# Designing a minibinder against VapC

VapC is a bacterial ribonuclease, the toxin of a toxin–antitoxin pair.

Target sequence: MKYFLDSNIVIYFIKGKFRKIGEKLEEHEKDIVIPSVVLAELEYGARNSSDYEKTISVYKAFFDLYPTAVFDKKSSVEYGKLRKILSSNGIIIGPNDMMIAATVLANDGTLITHNVEEFSRVEGLLIEDWTTECVVK

Starting binder, 70 residues: QDDLFEKFLRFIKEIAGEFDPYMNERDRRLFRFLIRLLEAFKDNPEYREYIFARMERLLARVERRAKEQQ

Computed backbone of the complex, before any changes:
Amino acid sequence: MKYFLDSNIVIYFIKGKFRKIGEKLEEHEKDIVIPSVVLAELEYGARNSSDYEKTISVYKAFFDLYPTAVFDKKSSVEYGKLRKILSSNGIIIGPNDMMIAATVLANDGTLITHNVEEFSRVEGLLIEDWTTECVVK
Amino acid sequence: QDDLFEKFLRFIKEIAGEFDPYMNERDRRLFRFLIRLLEAFKDNPEYREYIFARMERLLARVERRAKEQQ
């Protein structure tokens, strides 16, 4: 199983906000994947920080640990499908979040996010929240 | 506190230098990332302790690999 990180999970881990994230990253070390849209969001976030060079240096070292999943032709098919369903039901999700979800669906992965409410609106998307204590019981 | 942290960081870098021939590329990337985290968050003791523990586990797996290659 491949685990795809959203931008907020990466930020939370780097800032040390939730210890569970680090434990799960270590447990699944070989199965972590970063969507290319997340790289773009974190580049923008670093440019909004008080210290771009310090922030981007940490992000780049983190990105070097894991493969990147590009938003490709298969992802664009999944994007069209999920967007059609959402619009037919009058549901609005951020455009970057739709591209992240499409990337995960195209790769049969699980999305790691704290924004469960928003992403749970995407049919067929497997979701885990690594910021919570044990949720399965 | 800070002096002890800087001494520990220097010590870890020295030990990693001795084990560098036994690190694969994944090990080296993880080590570089953990060092940057420690430097960026040196003033957060709880997170610093987590990073130290992760560093120790990395170095332990490298040490095991070194012993297996002898």

The target site is mostly helical. It includes a hydrophobic patch (F13, I14, A61, F62, L65), a turn around K15 and G16, and an acidic edge (E26, E29). The binder faces it with helices 2 and 3 and the loop between them.

All structures and outcomes here come from computation, not experiment. Each mutant is compared with the parent sequence, the best design up to that point. Every replacement is in the binder.

## The hydrophobic patch and its polar borders

Binder F33, in helix 2, lies against target F13, A61, F62 and L65, while E46, in helix 3, has no lasting contact. How does predicted affinity change with F33→Q and E46→Q?

It falls sharply, and no reliable complex emerges. Polar glutamine probably covers the patch poorly, though the replacements are not tested separately.

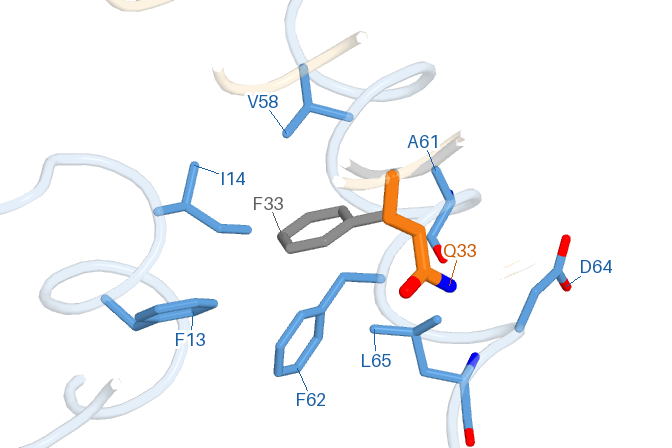
F33→Q laid onto the parent's pose near target F13, A61, F62 and L65, with the old side chain gray, the new one orange and target residues blue. Throughout, dashed lines are the polar contacts of just the one model drawn; the description keeps to bonds found in a majority of the models.

Binder A40, in helix 2, grazes target K54 and V58, and binder R54, in helix 3, forms a salt bridge with target E26. With A40→D and R54→M, does the binder hold on any differently?

Yes, its predicted hold is far weaker, with no dependable binding mode. Methionine cannot form the salt bridge, and aspartate may be unwelcome beside a valine.

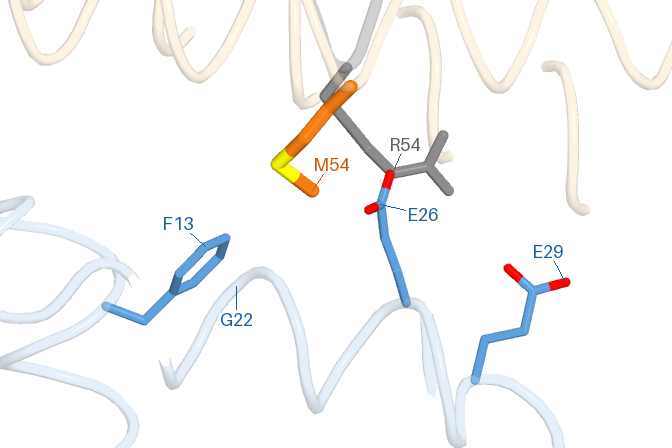
R54→M with target F13, G22, E26 and E29.

Along binder helix 2, R29 hydrogen-bonds to the backbone of target D64, F33 covers the patch, and L37 touches target I14. Could R29→H, F33→W and L37→I give a tighter hold?

No, the predicted hold is much looser, and the binder's position becomes uncertain. Tryptophan may be too bulky or histidine too short, but their effects cannot be separated.

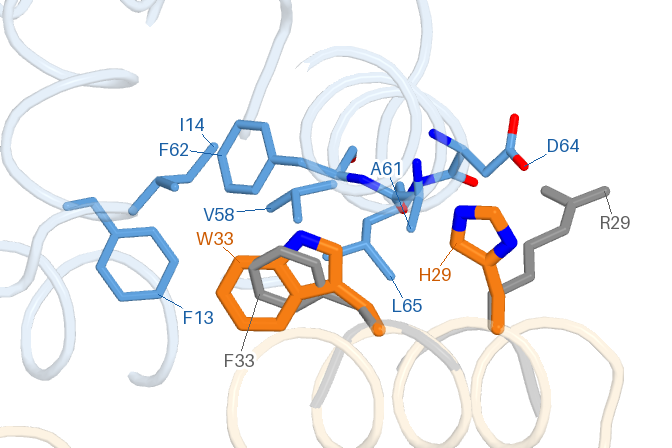
F33→W and R29→H laid onto the parent's pose near target F13, F62, D64 and L65.

Binder R36, in helix 2, hydrogen-bonds to target S57, and binder R57, in helix 3, pairs with target E26. What happens to predicted affinity with R36→W and R57→F?

It drops steeply, leaving no credible complex. Phenylalanine cannot balance the glutamate's charge, and tryptophan may crowd the neighboring target helix.

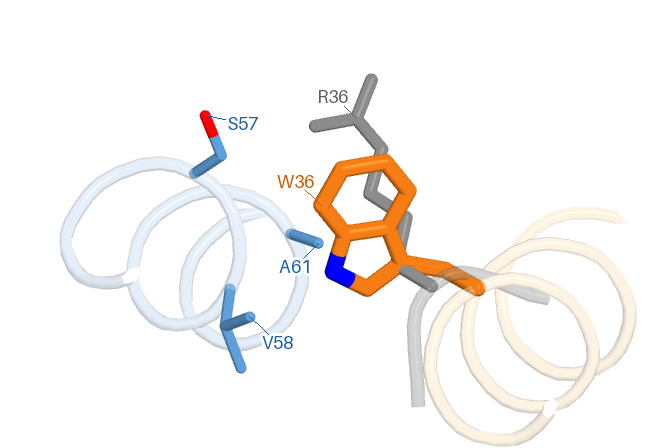
R36→W with target S57, V58 and A61.

Binder R29 rests on target D64, and R61, in helix 3, forms a salt bridge with target E29. Does swapping in R29→G and R61→E alter the hold?

Yes, the modelled binder loses much of its hold and finds no settled position. Glutamate probably repels target E29, while glycine removes a side chain and may loosen helix 2.

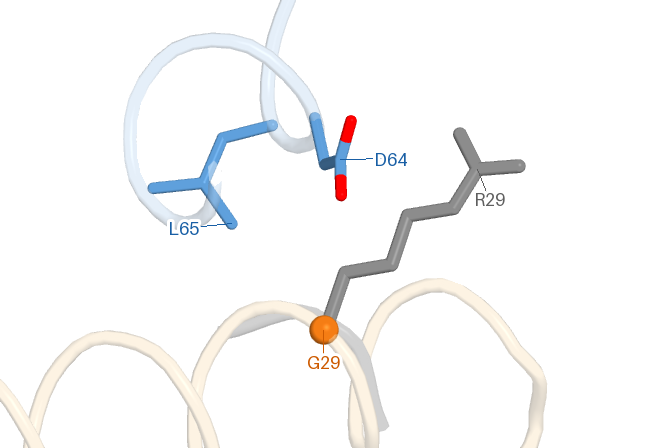
R29→G with target D64 and L65.

Binder R29 reaches the backbone of target D64, whereas E46 has no regular partner. Could R29→H with E46→K tighten the hold?

No, a far looser hold is predicted, without a trustworthy complex. Histidine, shorter and mostly neutral, may be a poor substitute beside the aspartate.

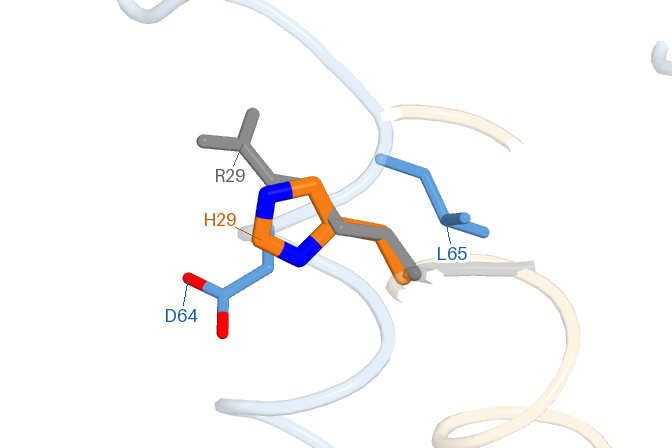
R29→H with target D64 and L65.

## Helix 3 and its neighbors on helix 2

Binder R57 forms a salt bridge with target E26, and E46 sits free. How does predicted affinity respond to E46→K and R57→Y?

It falls. Y57 still leans on target E26 but loses the charge pairing, a likely cost, and K46 finds no partner. Binder L37 and F41 also leave target I14. Since E46→K permits a complex here, R29→H looks the likelier cause of the previous mutant's decline.

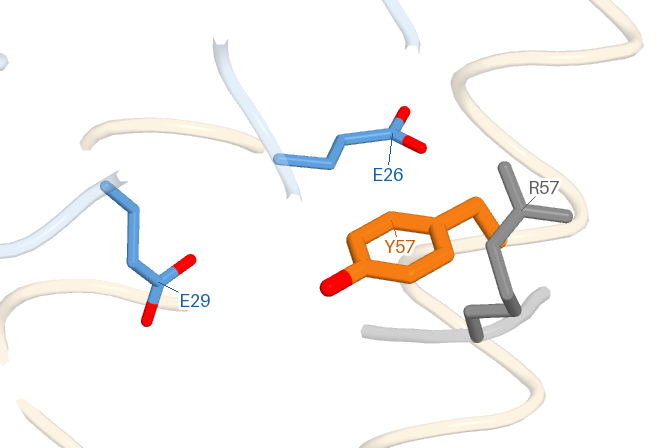
R57→Y with target E26 and E29.

Binder R26, early in helix 2, touches target E29, and R36 bonds to target S57. Does the mutant with R26→Y and R36→P hold on differently?

Yes, its predicted hold is far weaker, and no convincing arrangement appears. Proline probably disrupts helix 2, so this says little about tyrosine.

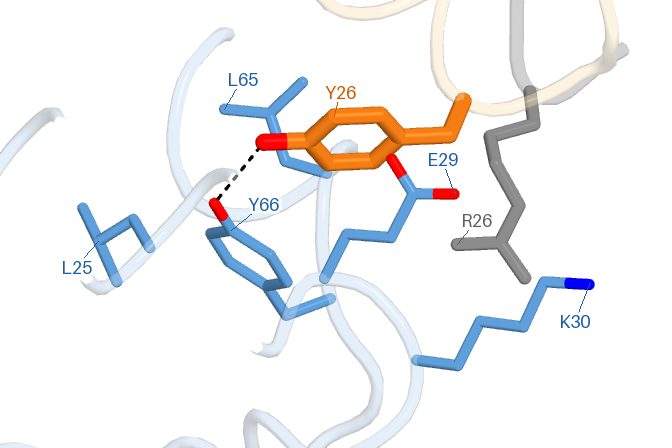
R26→Y with target L25, E29, K30, L65 and Y66.

Binder L37 rests against target I14, while E46 lacks a steady contact. Could L37→F and E46→D strengthen the hold?

No, the computed hold is looser. F37 still meets target I14, and D46 only brushes target R19. The larger ring may displace its neighbors: binder F41 leaves target K15 and gains V58, and Y47 loses its hydrogen bond to target F13.

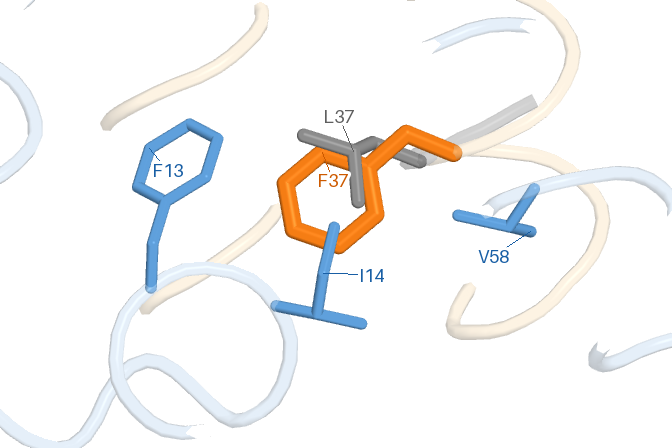
L37→F with target F13, I14 and V58.

Binder R36 bonds to target S57. Y47, in helix 3, bonds to the backbone of target F13 and lies along I14, K15 and G16. What do R36→L and Y47→H do to predicted affinity?

It rises, and this mutant becomes the parent sequence. H47 stays against the turn and hydrogen-bonds to the backbone of target I14 and G16, while L36 lightly touches target S57, V58 and A61. The compact polar ring may suit the exposed backbone, and leucine favors a helix, so either could contribute.

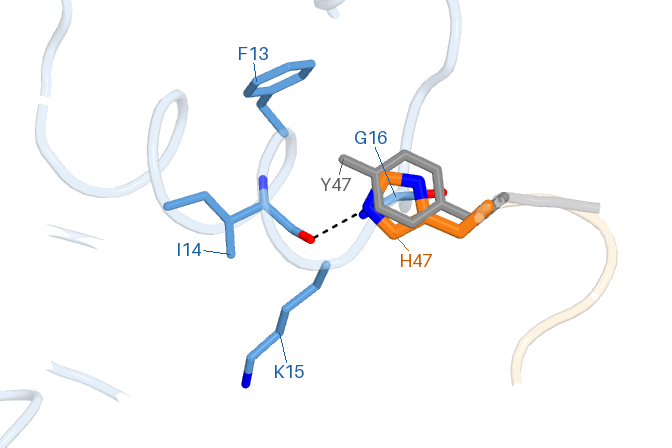
Y47→H with target F13, I14, K15 and G16.

Binder F33 covers the patch, and R54 now pairs with target E26 and E29. Do F33→Y and R54→K make any difference to the hold?

Yes, much of the predicted hold is lost, with no reliable placement. Both replacements look conservative, but tyrosine may bury an unpaired hydroxyl, and lysine may bridge the glutamates less well than arginine.

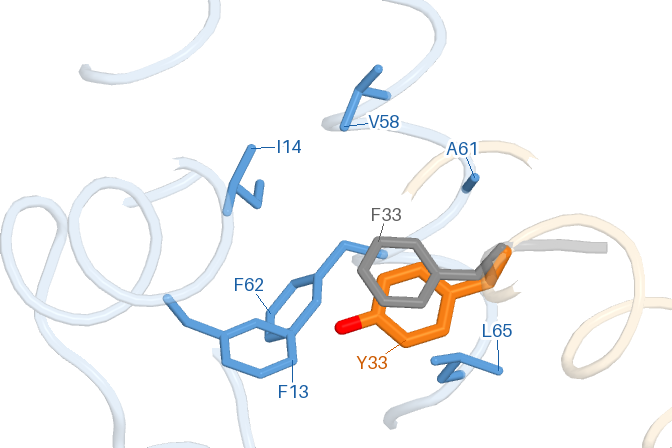
F33→Y with target F13, I14, V58, A61, F62 and L65.

## The loops and the edges of the interface

Binder R26 touches target E29, while F19, in helix 1, and N24, in the following loop, have no lasting target contact. Could F19→L, N24→S and R26→F give a tighter hold?

Yes, a tighter hold is predicted, and all three enter the parent sequence. F26 keeps target E29 and adds L65 and Y66, plausibly extending the hydrophobic contact. L19 and S24 make no steady contact but could act through the fold.

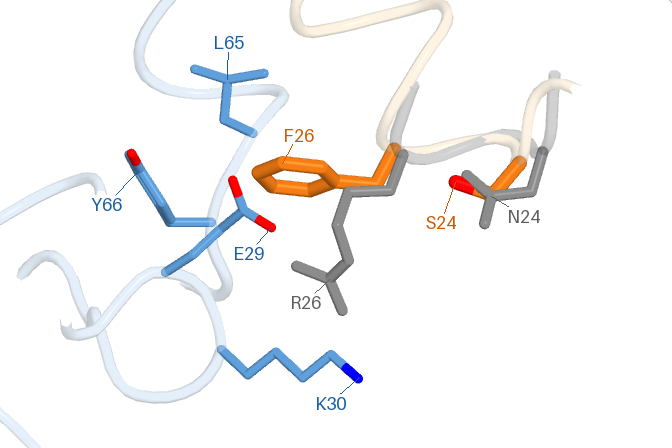
R26→F and N24→S with target E29, K30, L65 and Y66.

Binder R29 bonds to the backbone of target D64, and L37 touches target I14. How does predicted affinity shift with R29→K and L37→A?

It falls. K29 keeps the hydrogen bond, but A37 loses target I14 and only skims V58. Alanine probably leaves this hydrophobic spot underfilled.

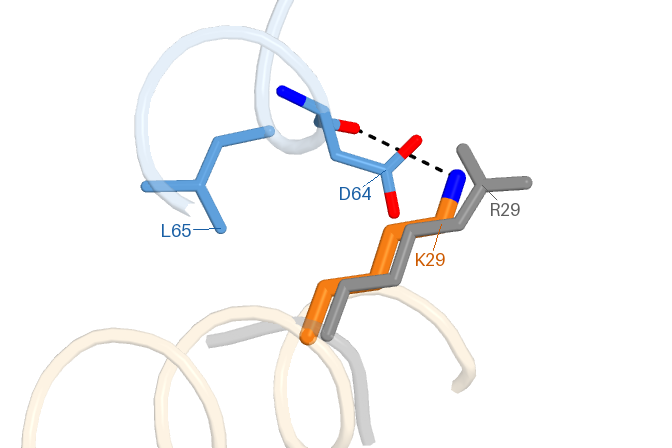
R29→K with target D64 and L65.

Binder R29 bonds to target D64, H47 bonds to the target's turn, and F52, in helix 3, has no steady target contact. With R29→K, H47→A and F52→N, does the hold change?

Yes, the model predicts a weaker hold. K29 keeps its bond, but A47 gives up the turn and touches target F18 instead. The lost backbone bonds probably matter, and N52, still without a target partner, might weaken the binder's own packing.

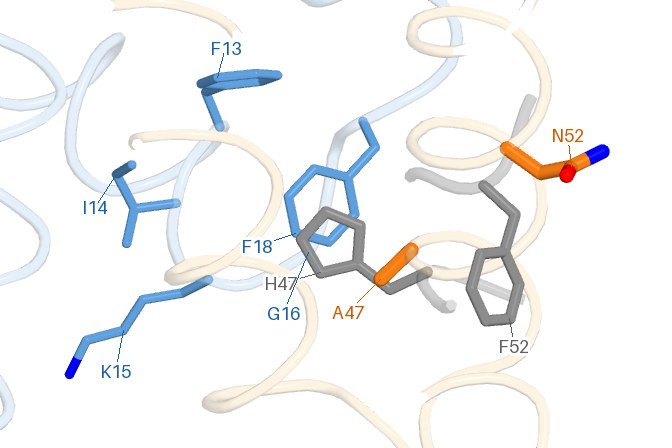
H47→A and F52→N with target F13, I14, K15, G16 and F18.

Binder F41, in the loop between helices 2 and 3, lies against target I14 and K15. E56, in helix 3, has no regular partner. Could F41→N and E56→G tighten the hold?

Yes, the predicted hold is tighter, making this the parent sequence. N41 hydrogen-bonds to the backbone of target I14, and binder N44 to that of K15. H47 trades its bond to target I14 for one to F13, and L37 gains target F13. Polar side chains seem to suit this turn, though G56, which finds no partner, cannot be discounted.

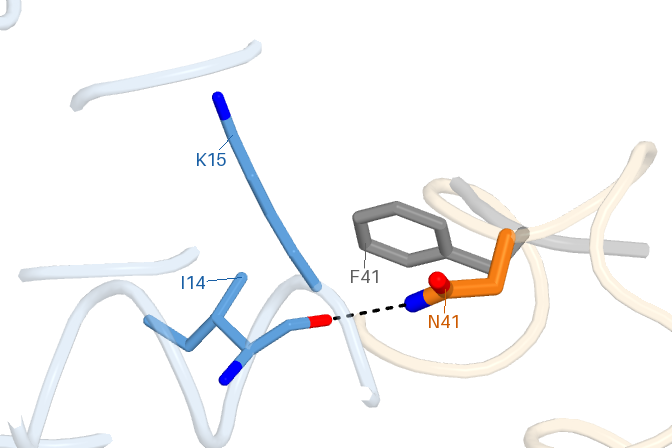
F41→N with target I14 and K15.

In binder helix 2, R28 has no lasting target contact, and R29 bonds to target D64. How does predicted affinity change with R28→K and R29→K?

It holds about steady, so the parent sequence stays. K28 remains free, and K29 touches target D64 without the hydrogen bond. That bond appears dispensable here, suggesting that the earlier R29→K mutants suffered mainly from their other replacements.

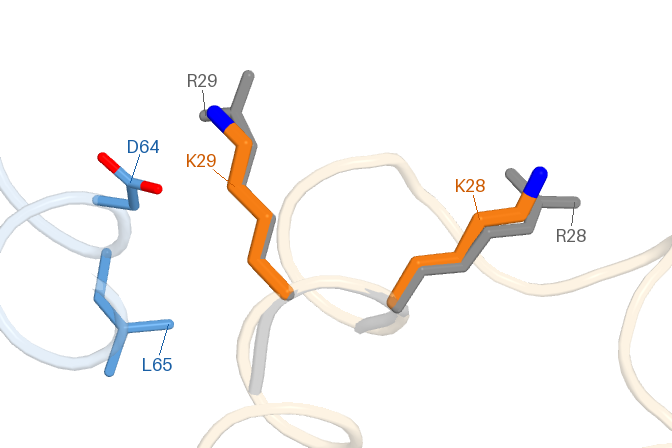
R29→K and R28→K with target D64 and L65.

## The whole interface

The best design carries F19→L, N24→S, R26→F, R36→L, F41→N, Y47→H and E56→G. It is predicted to bind far better than the starting binder, and its interface is modelled with confidence.

Final binder: QDDLFEKFLRFIKEIAGELDPYMSEFDRRLFRFLILLLEANKDNPEHREYIFARMGRLLARVERRAKEQQ

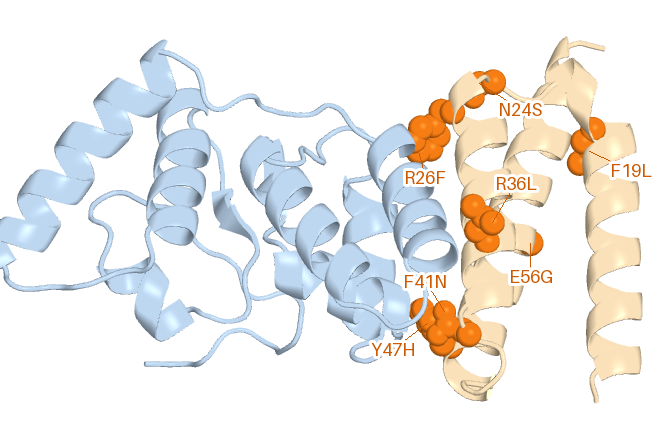
The final complex, with the target pale blue, the binder pale orange and side chains that differ from the start as orange spheres.

Because replacements were always combined, preferences at single positions are inferences. On the hydrophobic patch, the predictions favor binder F33, flanked by L30 and L37, with F26 reaching target L65. At the target's F13–G16 turn, they favor compact hydrogen-bonding side chains: binder N41, N44 and H47, with Y50 lying on target F13 nearby. Opposite target E26 and E29, they favor arginines at binder positions 54, 57 and 61. Beside target D64, binder position 29 appears to accept arginine or lysine.

The predictions argue against polar or larger side chains at binder position 33, alanine or phenylalanine at 37, alanine at 47, and histidine or glycine at 29. They also discourage proline within helix 2 and any loss or reversal of positive charge on helix 3 where it faces the acidic edge.